# Reading an antibody interface on a NolW-like domain

The starting design is a 228-residue antibody Fv that sits against the strands and a loop of a NolW-like domain-containing protein from Nitrobacteraceae.

Target sequence: MADSNASQQFIVQGDPVQSGQLSEHLQREPGVKRVAQVAPDVVILSMTQTQADRLKSTFATLVVEPDSALKPFDAD

Starting design: VH: QVQLVQSGAEVKKPGASVKVSCKAFGYTFTDYAIHWVRQAPGQGLEWVGWILPEAGFTRYAQKFQGRVTMTRDTSISTAYMELSRLRSDDTAVYYCARAEYLDLIFALDYWGQGTMVTVSS VL: DIQMTQSPSSVSASVGDRVTIACQASQSISIYLNWYQQRPGKAPQLLIYKASTLYSGVPSRFSGSGSGTDFTLTINSLQPEDFATYYCQQSRSQLLTFGGGTKLEIK

The predicted pose of the binder on its target:
Amino acid sequence: MADSNASQQFIVQGDPVQSGQLSEHLQREPGVKRVAQVAPDVVILSMTQTQADRLKSTFATLVVEPDSALKPFDAD
Amino acid sequence: QVQLVQSGAEVKKPGASVKVSCKAFGYTFTDYAIHWVRQAPGQGLEWVGWILPEAGFTRYAQKFQGRVTMTRDTSISTAYMELSRLRSDDTAVYYCARAEYLDLIFALDYWGQGTMVTVSS
Amino acid sequence: DIQMTQSPSSVSASVGDRVTIACQASQSISIYLNWYQQRPGKAPQLLIYKASTLYSGVPSRFSGSGSGTDFTLTINSLQPEDFATYYCQQSRSQLLTFGGGTKLEIK
Repeated sequence: MADSNASQQFIVQGDPVQSGQLSEHLQREPGVKRVAQVAPDVVILSMTQTQADRLKSTFATLVVEPDSALKPFDAD
Repeated sequence: QVQLVQSGAEVKKPGASVKVSCKAFGYTFTDYAIHWVRQAPGQGLEWVGWILPEAGFTRYAQKFQGRVTMTRDTSISTAYMELSRLRSDDTAVYYCARAEYLDLIFALDYWGQGTMVTVSS
Repeated sequence: DIQMTQSPSSVSASVGDRVTIACQASQSISIYLNWYQQRPGKAPQLLIYKASTLYSGVPSRFSGSGSGTDFTLTINSLQPEDFATYYCQQSRSQLLTFGGGTKLEIK
């Protein structure tokens, strides 16, 4: 939990991304930044772990994965 | 003015690895995804994967999982694709292409010239 | 995986003809469908994105239509330089797929 207050990047996927429900929710989450839209229902957000946890609890249908899930396991 | 310039043709033996480079010119490298697409002789286009140069996020087509690694060096605006454990059916032209991902959502608007990789014994 | 099926695999036509090329997705992709032209020995070039929006610099004789699973590329008044292979590609998924291509031969 050392990173709970620091922003990190998450891949966020699900219908709330495409429907506009995510965008509406983020208006109430200061400091969250949209880094990229990689599919209509998939976005990359820069946010804290605490913000990511609120997002998961608000939208049961979202998959929220942190940056570390994308690193090569045995890279240098 | 936008240009993607790829490294030269490669001839490899089965079991080897190849690393193809793609240098970007004329735009802000970190603002666009880089996709890799291959085309075997006389065949259609096959998507290999993408990288987002800013953070280094990647996604690969299922058939390449475990054999492909995409990387980049933002200081020289260059993307790389490495394919390992080569076999004869990996013989193809490998293209890099850029994509907008805020407005166009992965339409591939500029392509490199292609790199022929030949795998033969 | 979203499979993209193009038809026909090849077509012969004369200068001035109207040609249509079909692309079908295995599941709905909404409007997230792009079209490319590949001339022999060259890299592909983007023609149309989001099903119907013409990319900058593409001649107006090209048009795209469709949504959901069925899409069409139309070339009105075929020109000699339109001899090429045409590919559709879906971007509804973050994992892209291409159609098998349609080779257009000028009689």

Heavy Trp50, Leu52 and Phe106 gather around target Val38, while heavy Phe57 lies across target Gln9, Ile11, Ile44 and Asp67. Heavy Tyr101 rests on target Ala36 and forms a backbone hydrogen bond with Gln37. At the target's loop, light Tyr32 and Arg92 meet Pro40, and the arginine forms a salt bridge with Asp41.

Numbering runs sequentially along each chain. All structures and effects on binding here come from computation, with nothing measured in an experiment. Each round is compared with the baseline, the best design so far.

## Round 1

Q: What comes of changing heavy alanine 55 to leucine, light tyrosine 32 to isoleucine and light arginine 92 to lysine?

A: The variant is predicted to bind far worse. Heavy Ala55 only grazes target Gln9, but both original light residues touch target Pro40, and Arg92 pairs with Asp41. The variant cannot be placed reliably, and no single mutation can be blamed.

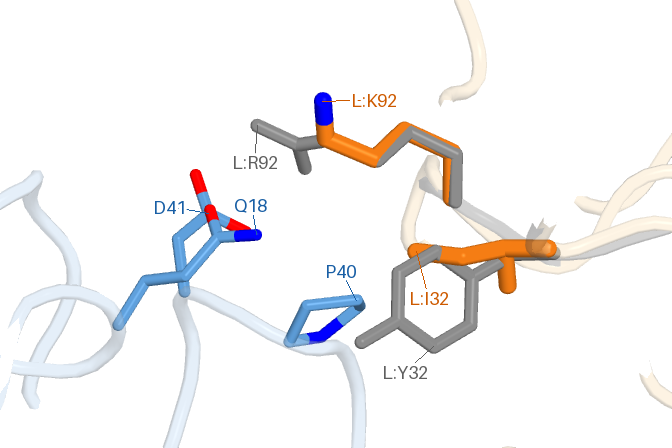
Light arginine 92 to lysine and tyrosine 32 to isoleucine are overlaid on the baseline pose, with old side chains gray, new ones orange and target Gln18, Pro40 and Asp41 blue. Each close-up shows one of several predicted models, with close polar atoms joined by dashes; some don't hold up in repeat predictions, and the text doesn't count them.

## Round 2

Q: What about heavy arginine 59 to methionine, heavy phenylalanine 106 to glutamate and light arginine 92 to histidine?

A: Predicted binding is reduced. Heavy Arg59 starts with only marginal contacts, and the new geometry is uncertain. Glutamate may put a charge against hydrophobic target Val38, while mostly neutral histidine may be a poor partner for target Asp41.

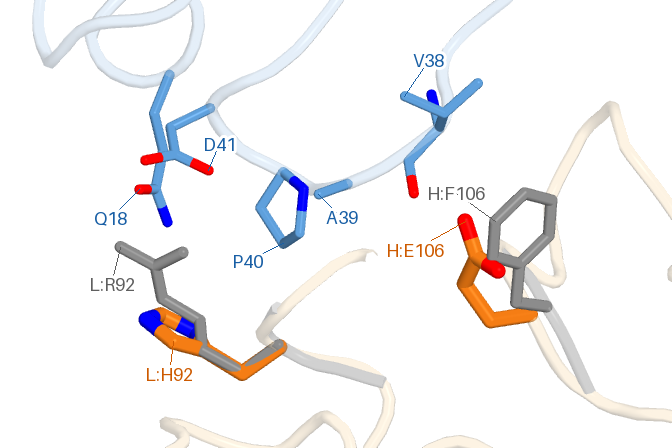
Light arginine 92 to histidine and heavy phenylalanine 106 to glutamate are overlaid on the baseline pose near target Val38 and Asp41.

## Round 3

Q: How does light serine 93 to tryptophan fare?

A: This is expected to be a much weaker binder. Serine just brushes target Ala39. A bulky indole may not fit there, though no dependable structure confirms a clash.

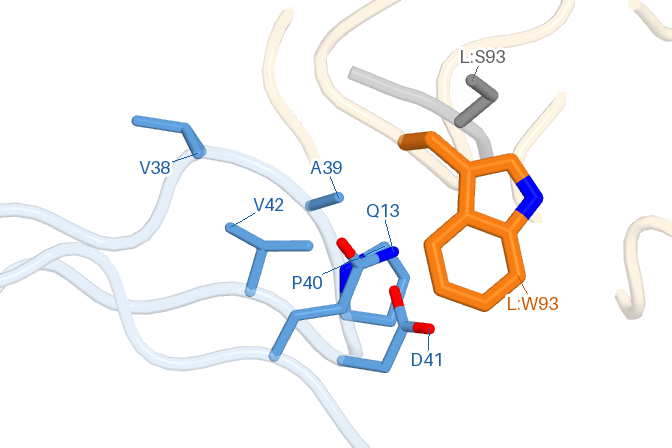
Light serine 93 to tryptophan is overlaid on the baseline pose near target Ala39, Pro40 and Asp41.

## Round 4

Q: What does light arginine 92 to tyrosine do?

A: The design is predicted to bind worse. Its contacts are uncertain, but uncharged tyrosine cannot keep the salt bridge to target Asp41, which probably helps hold the starting orientation.

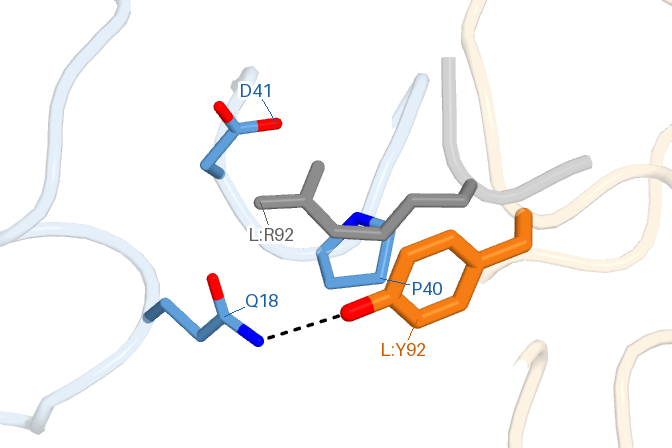
Light arginine 92 to tyrosine appears with target Gln18, Pro40 and Asp41.

## Round 5

Q: And heavy leucine 52 to tryptophan?

A: Predicted binding is sharply reduced. Leucine nestles against target Val38 and Ile44. Tryptophan is also hydrophobic but much larger, so crowding is plausible, although its placement is unresolved.

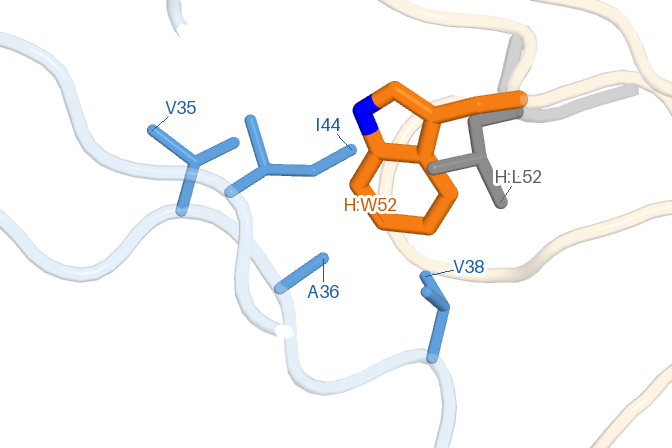
Heavy leucine 52 to tryptophan is overlaid on the baseline pose near target Val38 and Ile44.

## Round 6

Q: What follows from light tyrosine 32 to glutamine?

A: The variant is predicted to bind far worse. Tyrosine leans on target Pro40, and aromatic rings stack well against proline. Losing that flat face may be the cause, but the new arrangement is too uncertain to tell.

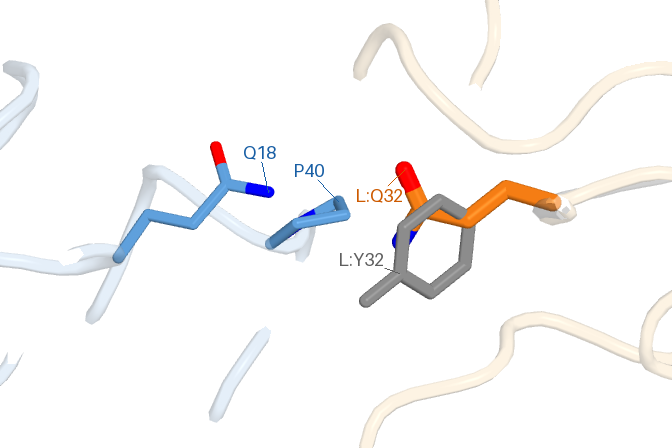
Light tyrosine 32 to glutamine is overlaid on the baseline pose near target Gln18 and Pro40.

## Round 7

Q: What does heavy alanine 33 to isoleucine do?

A: This is expected to be a much stronger binder, and it becomes the baseline. Alanine has no lasting target contact, whereas isoleucine reaches Val38, probably filling a hydrophobic gap. The antibody also shifts: heavy Leu52 gains target Ala36, heavy Phe106 gains target Gln37 and Ala39, and heavy Ile105 lets go of that same Ala39.

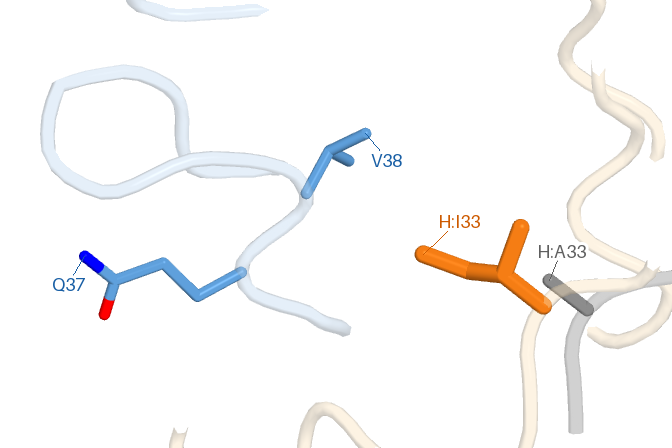
Heavy alanine 33 to isoleucine appears with target Gln37 and Val38.

## Round 8

Q: How do heavy phenylalanine 57 to isoleucine, light arginine 92 to tyrosine and light glutamine 94 to leucine fare together?

A: Predicted binding is greatly reduced. In the baseline, heavy Phe57 covers target Gln9, Ile44 and Asp67, light Arg92 bonds with target Gln18 and Asp41, and light Gln94 meets target Val42. The new contacts cannot be trusted, but round 4 suggests the tyrosine contributes to the loss.

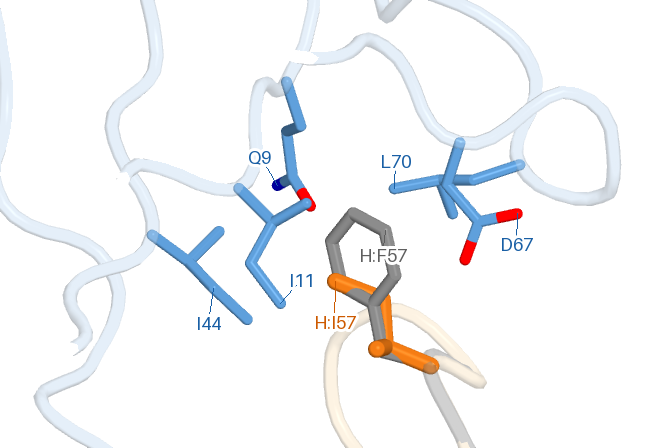
Heavy phenylalanine 57 to isoleucine is overlaid on the baseline pose near target Gln9, Ile44 and Asp67.

## Round 9

Q: What about heavy leucine 52 to valine, heavy tyrosine 101 to leucine and heavy phenylalanine 106 to glycine?

A: Predicted binding is essentially unchanged, so the baseline stays. Valine keeps target Ala36 and adds Ile44, while leucine keeps Ala36 but loses Gln37. Glycine gives up the target stretch from Gln37 to Pro40. Other gains may compensate: heavy Ile105 settles against target Gln37 and Ala39, and heavy Ala55 against target Gln9.

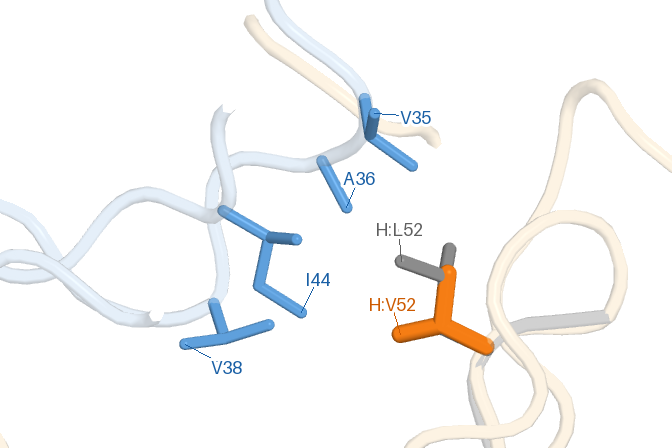
Heavy leucine 52 to valine appears near target Ala36 and Ile44, with the baseline overlaid on the new pose.

## Round 10

Q: What comes of heavy isoleucine 33 to proline, heavy alanine 55 to serine and heavy tyrosine 101 to glutamate?

A: The design is predicted to bind far worse, with no clear bound arrangement. Proline could distort its loop and forfeit isoleucine's contact with target Val38. Glutamate may be a poor substitute for the ring against target Ala36 and Gln37. The individual effects cannot be separated here.

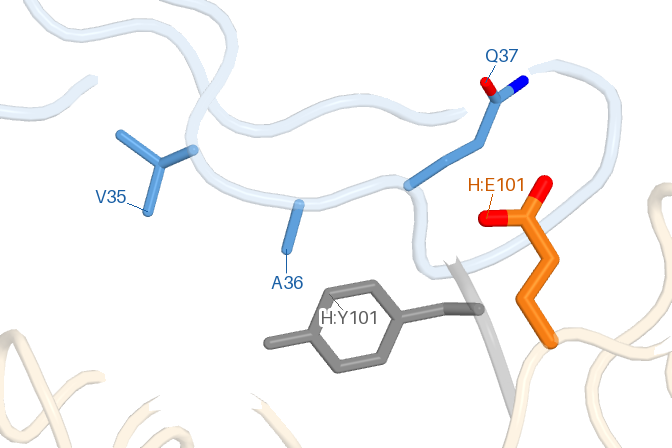
Heavy tyrosine 101 to glutamate appears with target Val35, Ala36 and Gln37.

## Round 11

Q: What happens with heavy arginine 59 to glutamine, light serine 91 to glutamate and light arginine 92 to lysine?

A: Predicted binding is about the same, and the baseline stands. The antibody sits differently, however. Light Glu91 forms a salt bridge and a backbone hydrogen bond with target Arg28, whereas serine skims Ala39 and Pro40. Light Lys92 only grazes target Gln27 and Arg28, without arginine's bonds to Gln18 and Asp41, and heavy Gln59 makes no stable contact. The new charge pair may offset the lost one.

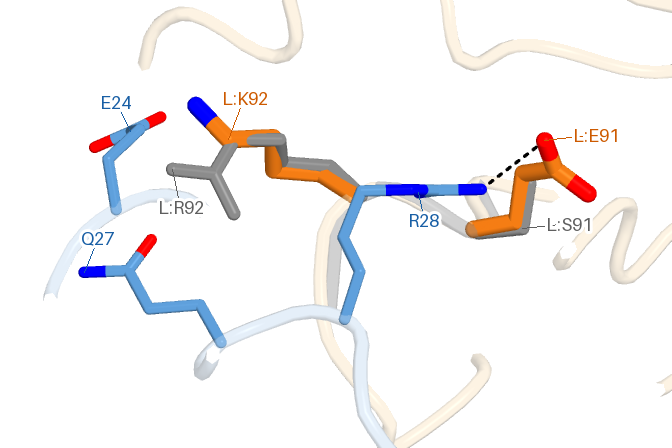
Light arginine 92 to lysine and serine 91 to glutamate appear near target Gln27 and Arg28, with the baseline overlaid on the new pose.

## Round 12

Q: How about heavy isoleucine 33 to methionine, heavy alanine 55 to histidine and light tyrosine 32 to serine?

A: This is expected to be a much weaker binder, and its position is uncertain. It removes the ring beside target Pro40, as in round 6. Losing the branched side chain at target Val38, or adding bulk near target Gln9, may also matter.

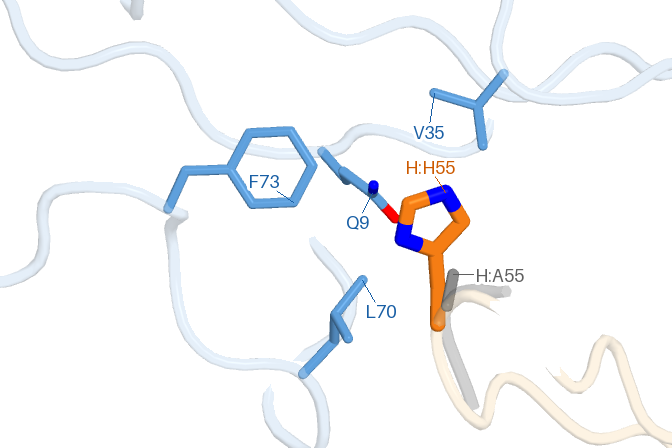
Heavy alanine 55 to histidine is overlaid on the baseline pose near target Gln9, Val35 and Leu70.

## Round 13

Q: What does heavy tyrosine 101 to tryptophan do?

A: Predicted binding is roughly unchanged, so tyrosine stays. The larger ring keeps target Ala36 and Gln37 and extends to Arg34 and Val35, while heavy Ile33 gains target Ala36. The contacts do not explain why this wider coverage brings no advantage.

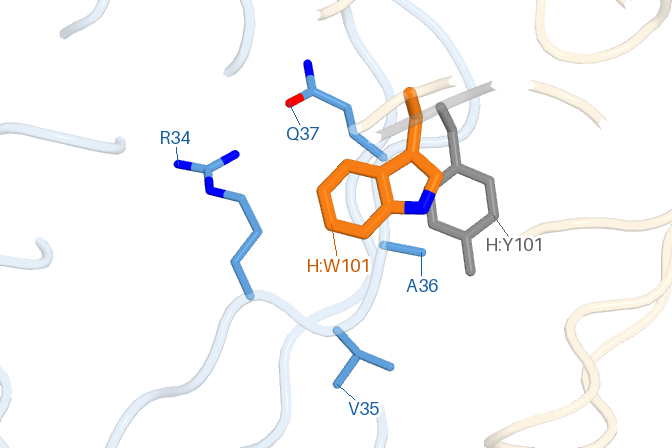
Heavy tyrosine 101 to tryptophan appears with target Arg34 through Gln37.

## Round 14

Q: And heavy alanine 55 to serine alone?

A: Predicted binding is improved, and serine joins the baseline. Like alanine, it only brushes target Gln9. Nearby, heavy Phe57 gains contact with target Ser68, and heavy Thr58 forms a backbone hydrogen bond to it, so the benefit may be indirect. Round 10's loss therefore probably comes from its other mutations.

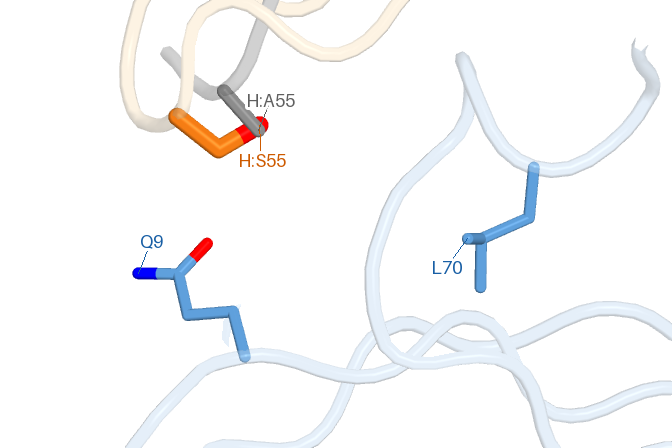
Heavy alanine 55 to serine appears with target Gln9 and Leu70.

## Round 15

Q: What follows from heavy leucine 52 to valine, heavy phenylalanine 57 to isoleucine and heavy alanine 99 to leucine?

A: The design is predicted to bind better, and all three mutations enter the baseline. Valine retains target Ala36 and Ile44. Isoleucine keeps target Ile44 and Asp67 but gives up Gln9, Phe10, Ile11 and Ser68. Leucine edges up to target Gln37 and Val38, where alanine has no consistent contact.

Elsewhere, heavy Ile33 gains target Ala36, light Gln94 reaches target Val38, and light Tyr32 hydrogen-bonds to target Gln18. Heavy Thr58 loses its bond to target Ser68, heavy Arg59 a salt bridge to target Glu65, and heavy Phe106 its contact with target Val38. The gain may reflect broad repacking, and no one mutation can take the credit.

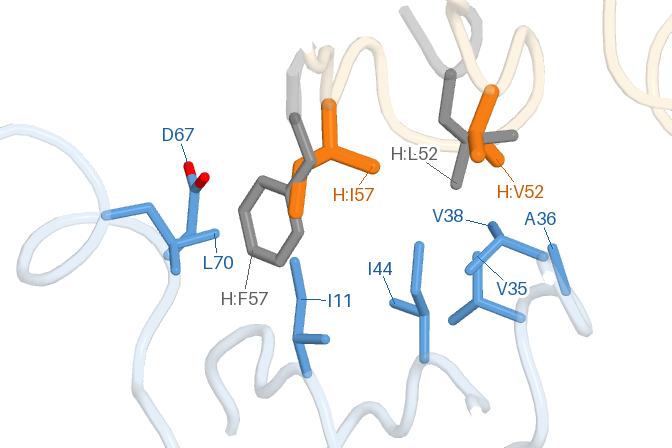
Heavy phenylalanine 57 to isoleucine and leucine 52 to valine appear with target Ala36, Ile44 and Asp67.

## Round 16

Q: What about heavy serine 55 to threonine, light serine 91 to aspartate and light arginine 92 to serine?

A: Predicted binding is greatly reduced. Threonine and aspartate keep their predecessors' glancing contacts, but light Ser92 cannot form the salt bridge to target Asp41. The antibody shifts, and light Gln94 loses target Val38. Removing a positive charge while adding a negative one near Asp41 is a plausible cause.

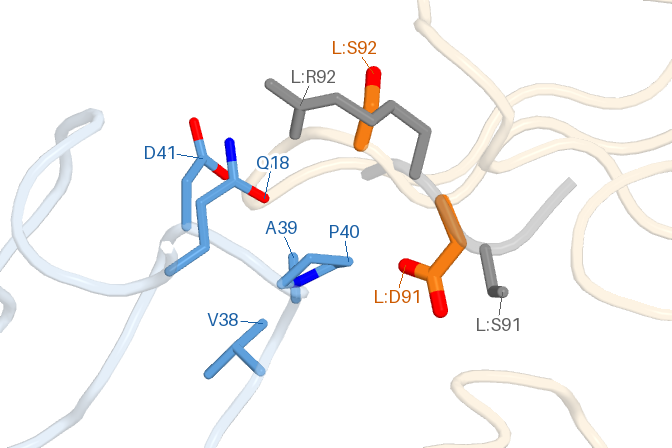
Light arginine 92 to serine and serine 91 to aspartate appear with target Ala39, Pro40 and Asp41.

## What the predictions favor

The best design is that of round 15, predicted to bind far better than the start. It carries heavy Ile33, Val52, Ser55, Ile57 and Leu99, with the light chain unchanged.

Final design: VH: QVQLVQSGAEVKKPGASVKVSCKAFGYTFTDYIIHWVRQAPGQGLEWVGWIVPESGITRYAQKFQGRVTMTRDTSISTAYMELSRLRSDDTAVYYCARLEYLDLIFALDYWGQGTMVTVSS VL: DIQMTQSPSSVSASVGDRVTIACQASQSISIYLNWYQQRPGKAPQLLIYKASTLYSGVPSRFSGSGSGTDFTLTINSLQPEDFATYYCQQSRSQLLTFGGGTKLEIK

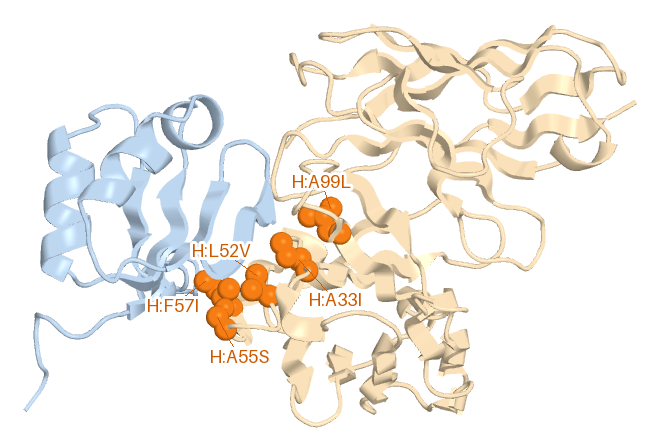
The final complex shows the target in pale blue and the binder in pale orange, with side chains that differ from the start as orange spheres.

The predictions favor hydrophobic cover over target Ala36, Val38 and Ile44, supplied by heavy Trp50 and branched side chains at heavy 33, 52 and 57. Isoleucine at heavy 33 has the clearest individual support, and small, polar serine suits heavy 55. Heavy Tyr101 and Phe106 line the target from Ala36 to Pro40 but tolerate some uncharged replacements.

At the target's loop, the predictions favor an aromatic ring at light 32 against Pro40 and, in this orientation, arginine at light 92 opposite Asp41. They disfavor tryptophan at heavy 52 or light 93, and losing that salt bridge without a replacement. Glutamate at heavy 101 or 106 also looks unfavorable, though that evidence comes only from combined mutations.